The target was an SMI1/KNR4 family protein from Streptomycetaceae.

Target sequence: MTAFDDLTRLIPPPPQPLWANGDWDEVETALGMELPSDFKQMVGAYGAYHFAEFLTPLTPFGGRDLLVGPAKRLLDQERNFRDSNPDACPYPLYPEPGGLLPWAGTDNGDRVCWLTGGQPDEWTVVCWNPRGWYSDAHPVAAVEFLVGWLSGHISTSVFPDAAEFTEED

Starting minibinder: GFFGIRIERDGARYVLNLEEFDVDELKEILSGLGVDPEEVFDEDYENYEEDFADYVEENDIDKDELLRAVDRVLERR

Modelled complex:
Amino acid sequence: MTAFDDLTRLIPPPPQPLWANGDWDEVETALGMELPSDFKQMVGAYGAYHFAEFLTPLTPFGGRDLLVGPAKRLLDQERNFRDSNPDACPYPLYPEPGGLLPWAGTDNGDRVCWLTGGQPDEWTVVCWNPRGWYSDAHPVAAVEFLVGWLSGHISTSVFPDAAEFTEED
Amino acid sequence: GFFGIRIERDGARYVLNLEEFDVDELKEILSGLGVDPEEVFDEDYENYEEDFADYVEENDIDKDELLRAVDRVLERR
Repeated sequence: MTAFDDLTRLIPPPPQPLWANGDWDEVETALGMELPSDFKQMVGAYGAYHFAEFLTPLTPFGGRDLLVGPAKRLLDQERNFRDSNPDACPYPLYPEPGGLLPWAGTDNGDRVCWLTGGQPDEWTVVCWNPRGWYSDAHPVAAVEFLVGWLSGHISTSVFPDAAEFTEED
Repeated sequence: GFFGIRIERDGARYVLNLEEFDVDELKEILSGLGVDPEEVFDEDYENYEEDFADYVEENDIDKDELLRAVDRVLERR
């Protein structure tokens, strides 16, 4: 079964997700690259859903633009830093080849990114705190990372486990 | 930190991510709500995302009206 199927079992998709629908061809043309199919499925089913009241996908729909929003702001900030601070982010940044491309953000301003090297469905995840200059890599696709984090099977050093944000018993 | 406005629809929670808008778009949203942007933002606009979010929370802005104003701005892109 796919990671997307696992996600739908953990979190039933909302019936009319906000900012879930739009033209993926237009988005991909604007980015200059194709995006992973699992991410497109997740956005289509959940939109800007607030997973664990902490982590939100960066949907490109409803006028949202990965180049205008957090990705653009991140790139501008990192250009200013890299001349003097190469260790601030040890990865290239989109649109540089193989660069990080954010696909989700947290309530604390952390970024969940792809390493955009190779085929889109093979891209893996990097969690990154641009303010603290730390990151960690996860050799899984985006929806697999999300399911792992929600279920407690994947942890990152960049932000707390999903259970820290749910107070239900 | 990451500033957003929490939206509830049909038992699901979403975040309107304010980083997706420039300051002119946030002004246009406020104008669509009948709010003078000069009463919300500092003159230098250094904290415009936080100022916008604080205004919405502090004034109990109706989320349906907020989303309509957002939709009008997004339609113009």

However plausible they may seem, the structures and binding effects described here were computed, not measured.

The first trial applied D10G+A12V+N17F to the starting binder. Its loop residue D10 lay against target P15, while on its second strand A12 nestled against target P14 and Y49, and N17 grazed target R64. Computed binding went down sharply, so the starting sequence remained the working design. The variant could not be placed reliably on the target. Valine may have crowded the space beside Y49, although either other swap could have been responsible.

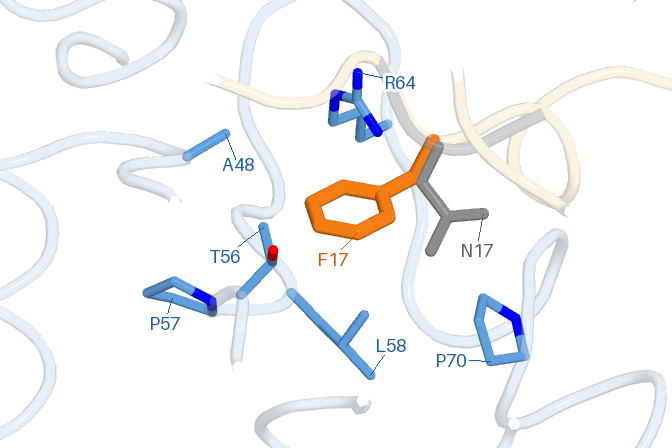
N17F overlaid on the earlier pose, with the old side chain gray, the new one orange and target residues, including L58, R64 and P70, blue. The close-ups each come from a single predicted structure, whose polar contacts are dashed; the text goes by what most predictions agree on, which may be fewer bonds.

Trial 2 made the swaps Y14D+Y48F. Binder Y14, on the second strand, touched target P14, P17, L18, A48 and Y49, whereas binder Y48, on the second helix, had no lasting contact. The pair was strongly disfavored by the calculation and was dropped. No dependable complex emerged, probably because a short, charged aspartate could not replace an aromatic ring on this largely nonpolar patch.

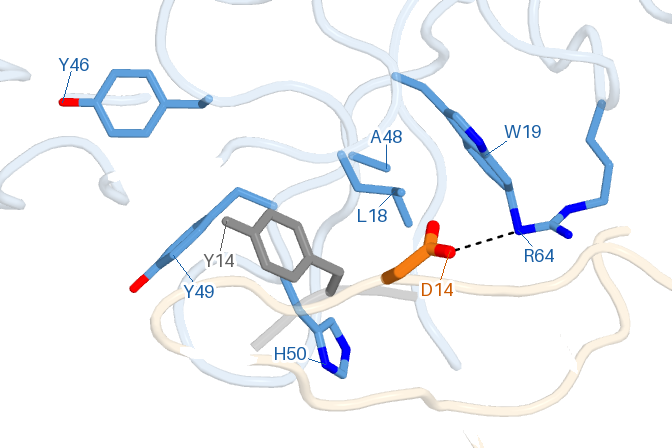
Y14D among target residues including L18, A48 and Y49.

In trial 3, I7T+E20F changed a first-strand isoleucine that brushed target L18 and a loop glutamate that leaned on target R64 and hydrogen-bonded to the backbone of target D65. Predicted affinity decreased greatly, and the working design stood. The binder's position became uncertain. Phenylalanine has no hydrogen-bonding side chain, which may have mattered, but its effect could not be separated from threonine's.

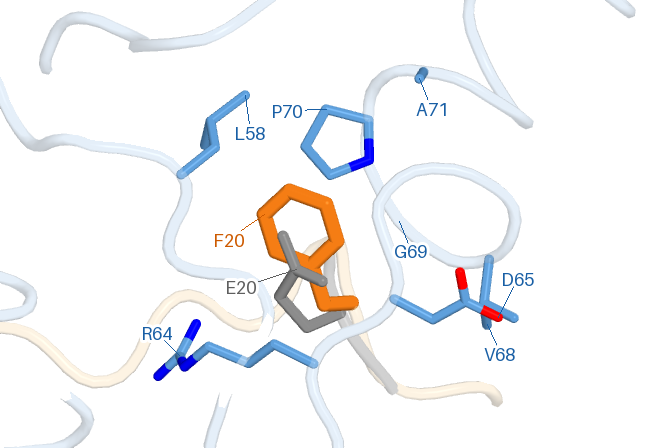
E20F superimposed on the earlier pose, near target R64, D65 and P70.

Next came R9M+E19Q. On the binder's first strand, R9 rested against target L18, while binder loop residue E19 had no regular partner. These swaps were predicted to weaken binding severely and were discarded. The model found no convincing arrangement. Methionine can pack against leucine, so the old contacts did not readily explain the loss.

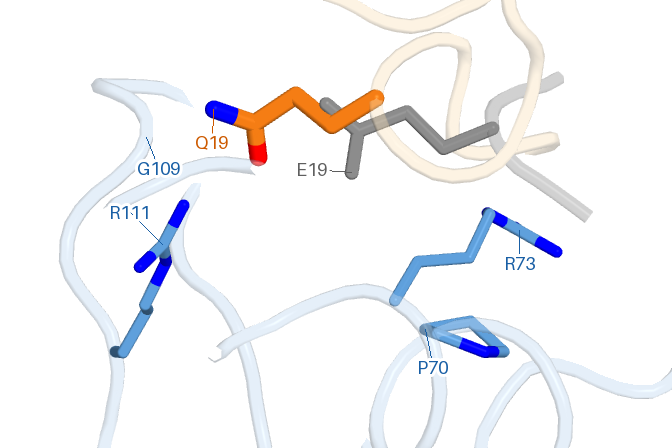
E19Q with target P70, R73, G109 and R111.

Trial 5 combined D10R+E20D+Y48F, altering the binder's loop contacts with target P15 (position 10) and target R64 and D65 (position 20), plus a helix position with no steady contact. The variant was far less likely to bind, by the model, and was set aside. It had no well-defined placement. Reversing the charge at position 10 or shortening the reach of position 20 might each have been costly.

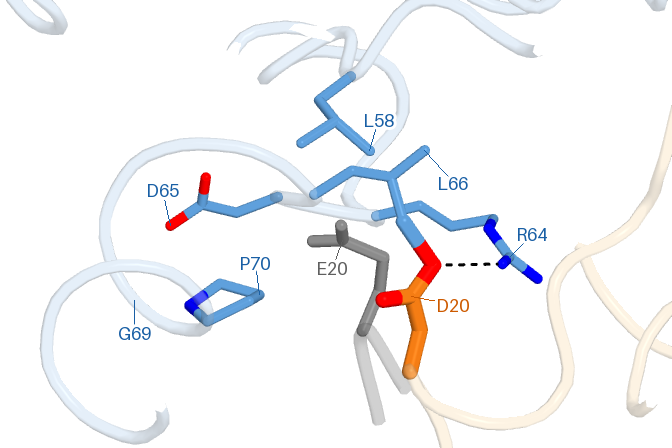
E20D beside target residues including R64, D65 and P70.

The swaps in trial 6 were G1E+E8Y+E49L. The binder's terminal G1 skimmed target R131, and neither its strand residue E8 nor its helix residue E49 touched the target consistently. Computed binding went down, leaving the working design as it was. None of the new side chains found a steady partner, although binder E20 gained a salt bridge to target R73 and binder F21 met target R64. Those gains did not account for the decline.

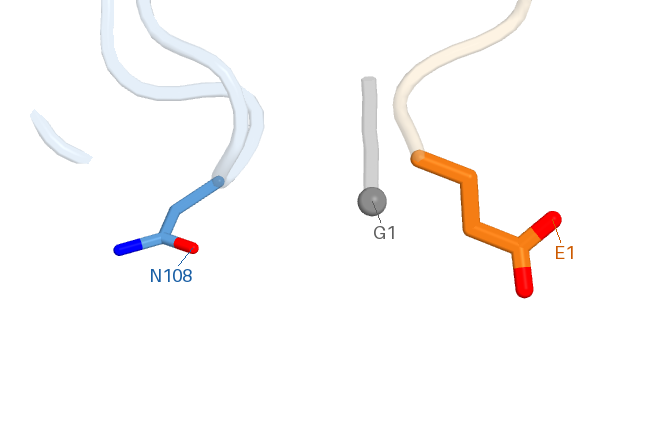
G1E shown with target N108.

Trial 7 introduced F3Y+L16Y. Binder F3 sat in a loop without a persistent contact, and binder L16, on the second strand, pressed against target W19. The calculation strongly disfavored the combination, and it was not kept. No trustworthy binding mode appeared. A rigid tyrosine ring may have fitted poorly against the tryptophan, though F3Y could also have contributed.

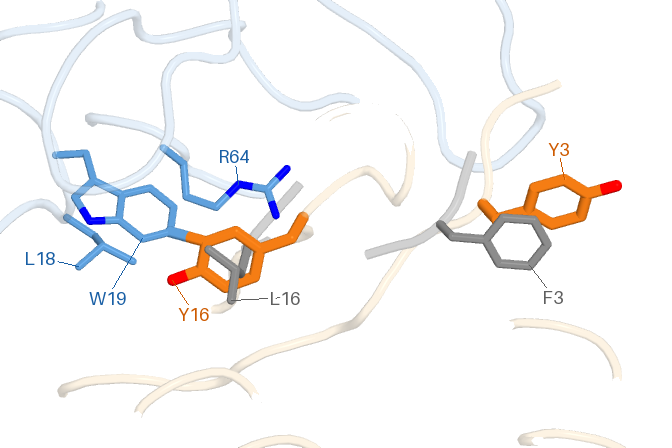
L16Y and F3Y with target L18, W19 and R64.

With G1M+R9I, trial 8 replaced the glycine that glanced off target R131 and the arginine lying against target L18. There was a large decrease in predicted affinity, and neither swap was retained. The complex could not be modelled with confidence. Together with trial 4, this hinted that binder position 9 needed more than a nonpolar side chain, but neither trial changed it alone.

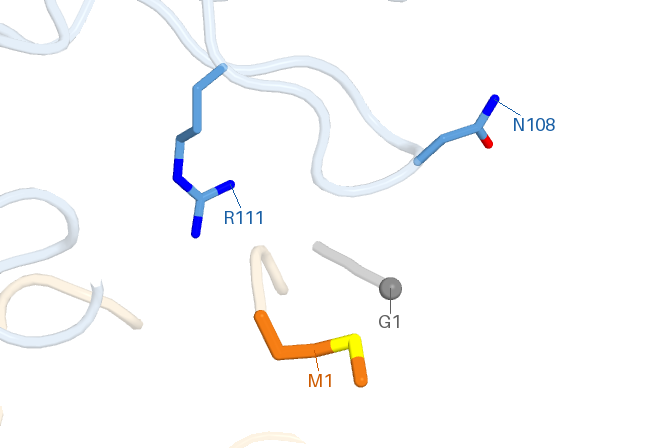
G1M laid onto the earlier pose, with target N108 and R111.

Trial 9 tested L16F+E19R, at the binder's strand contact with target W19 and at a loop position lacking a steady partner. Computed binding went down steeply, and the starting sequence stayed in place. The variant's orientation was unresolved. As with tyrosine, a ring at position 16 may have been awkward, or the new arginine may have been repelled by nearby target R73 and R111.

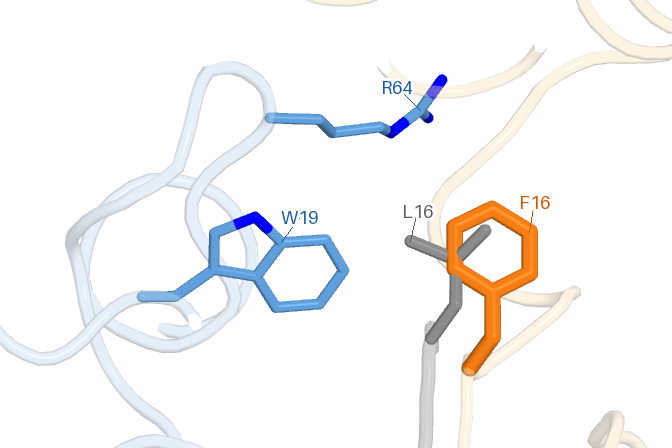
L16F next to target W19 and R64.

In trial 10, R6S+L16D changed a first-strand arginine that formed a salt bridge with target D107, along with the leucine on target W19. By the model, this variant was much less likely to bind, and it too was dropped. It settled into no credible position. Losing a charge pair and putting a carboxylate against an aromatic surface were both plausible causes.

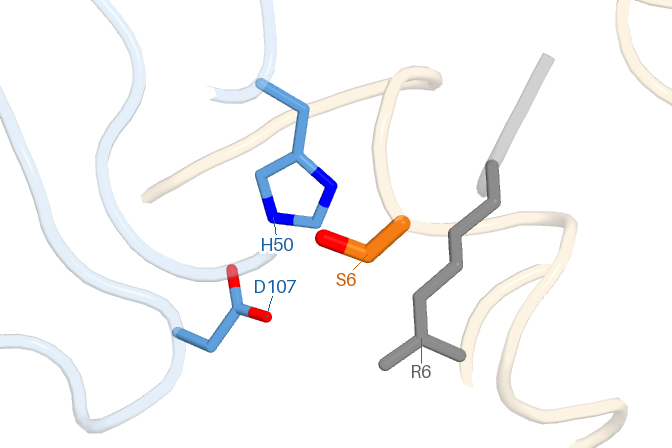
R6S with target H50 and D107.

Trial 11 brought E20M+F21Y+L74R. Binder E20 touched target R64 and the backbone of D65, its loop neighbor F21 had no stable contact, and binder L74, on the third helix, lay on target G63. The swaps were predicted to strengthen binding, and all three entered the working design.

The binder shifted on the target. Its M20 packed against target L58 and P70 and made a backbone hydrogen bond to target R73. Its Y21 rested on target G62 and G63 and hydrogen-bonded to the G62 backbone, while its R74 bonded to the backbones of target N21 and F61. Elsewhere, binder E19 met target L74, binder E25 bonded to the backbone of target R64, and binder D22 approached the like-charged target D65. Flexible methionine probably suited the nonpolar patch, and tyrosine and arginine could donate hydrogen bonds to exposed carbonyls, but no swap could be credited individually.

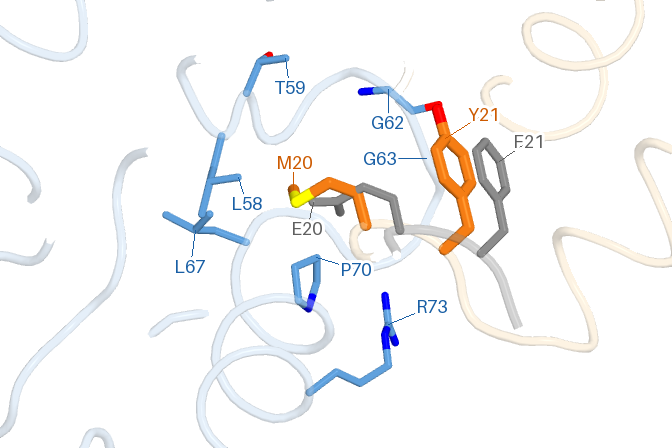
E20M and F21Y among target residues including L58, G62, G63, P70 and R73.

Trial 12 applied R13K+L16M to that design's second strand. Binder R13 touched target H50, paired with its backbone and formed a salt bridge with target E53, while binder L16 still lay on target W19. Predicted affinity increased, and both swaps were carried forward. Lysine kept the backbone bond and salt bridge while packing against E53, and methionine stayed on W19. Binder R9 gained a hydrogen bond to the backbone of target Q16, and binder D22 a salt bridge to target R73. Binder R74 settled on target G63 but lost its bond to target N21. These conservative swaps may have let the strand seat itself more comfortably.

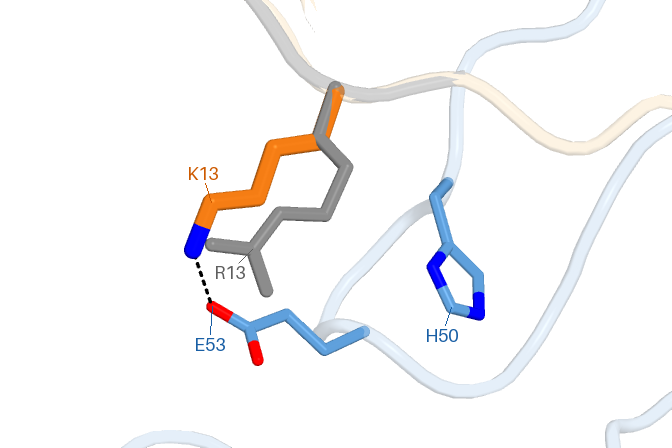
R13K alongside target H50 and E53.

The swaps of trial 13 were K13R+R77S. Binder K13 engaged target H50 and E53, and the binder's terminal R77 rested on target R64. Computed binding was essentially unchanged, so the working design kept K13 and R77. Arginine reproduced lysine's contacts, serine made no lasting one, and the bridge from binder D22 to target R73 disappeared. Either positive residue therefore seemed acceptable at position 13, pointing tentatively to L16M as the source of the previous gain.

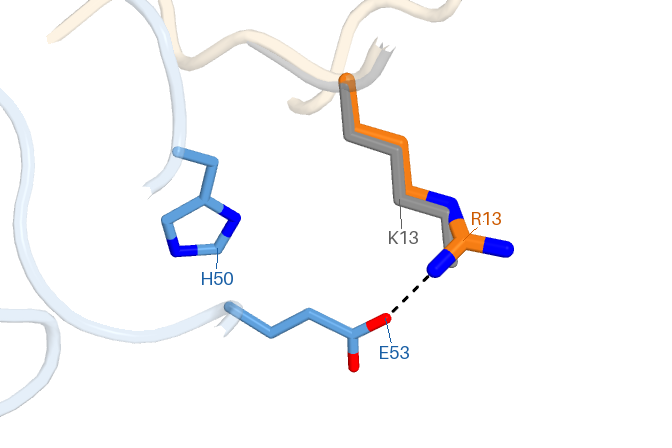
K13R with target H50 and E53.

Trial 14 placed I7E+R9M on the first strand, where binder I7 now packed against target L18 and binder R9 bonded to the backbone of target Q16. The pair was predicted to weaken binding greatly and was rejected. No reliable bound structure was found. Likely liabilities were a charge beside leucine and the loss of arginine's hydrogen-bond donors.

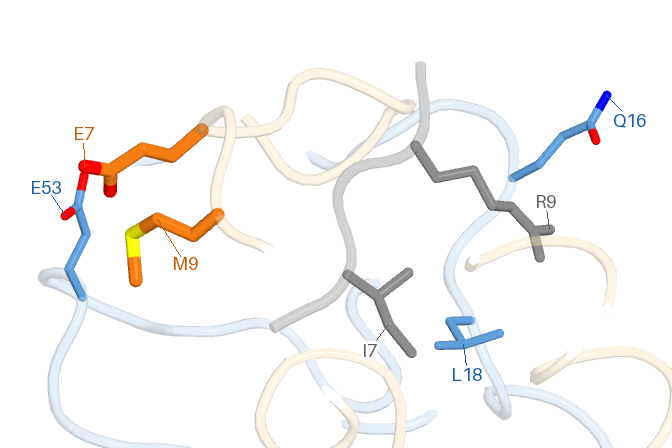
I7E and R9M overlaid on the earlier pose, with target Q16, L18 and E53.

Trial 15 made V15D+D71W. Binder V15 paired with the backbone of target A48 and touched target H50 and T56, while binder D71, on the third helix, just reached target W19. Predicted affinity stayed about level, and the working design was retained. Aspartate preserved valine's contacts despite lying near the like-charged target D107, and tryptophan found no steady partner. Binder I7 moved from target L18 to W19, and binder R9 from target Q16 to L18. Binder G1 gained a backbone hydrogen bond to target D107, while binder D22 lost its salt bridge. Position 15 may have tolerated the change because its strand pairing used only backbone atoms.

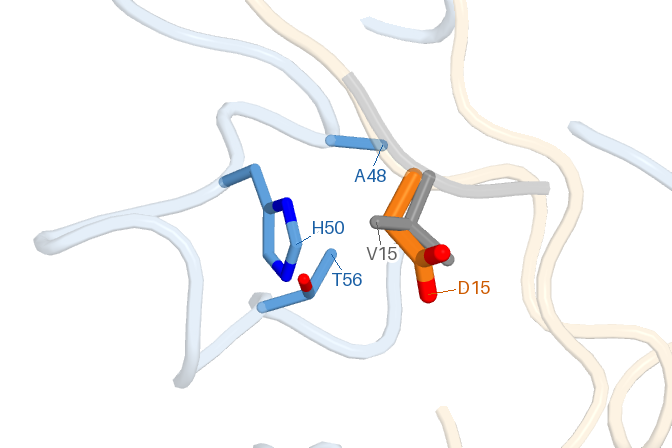
V15D with target A48, H50 and T56.

The best design overall came from trial 12 and carried R13K+L16M+E20M+F21Y+L74R. The calculation strongly favored it over the start.

Final sequence: GFFGIRIERDGAKYVMNLEMYDVDELKEILSGLGVDPEEVFDEDYENYEEDFADYVEENDIDKDELLRAVDRVRERR

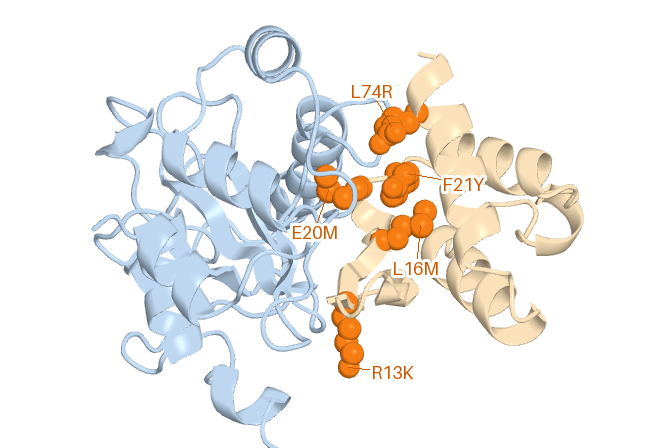
The whole final complex, with the target pale blue, the binder pale orange and the side chains changed from the start as orange spheres.

Against this target, the predictions favored a binder strand paired through positions 13 and 15 with the backbones of target H50 and A48. Along that strand, they favored a small residue at 12, a positive one at 13 for target E53, an aromatic at 14 for the patch around target L18 and Y49, and a flexible nonpolar one at 16 for target W19. The neighboring strand contributed R6 for target D107, I7 for target L18 and R9 for the backbone of target Q16, while binder L67 and V70 also covered W19. Beyond the strands, the favored combination was methionine at 20 for target L58 and P70, with hydrogen-bond donors at 21 and 74 for the target's F61 to G63 loop.

The predictions argued against aspartate at binder position 14, rings or aspartate at 16, phenylalanine or aspartate at 20, polar residues at 7, and removing arginine from 6 or 9. Because each of those swaps came with others, these cautions remained inferences.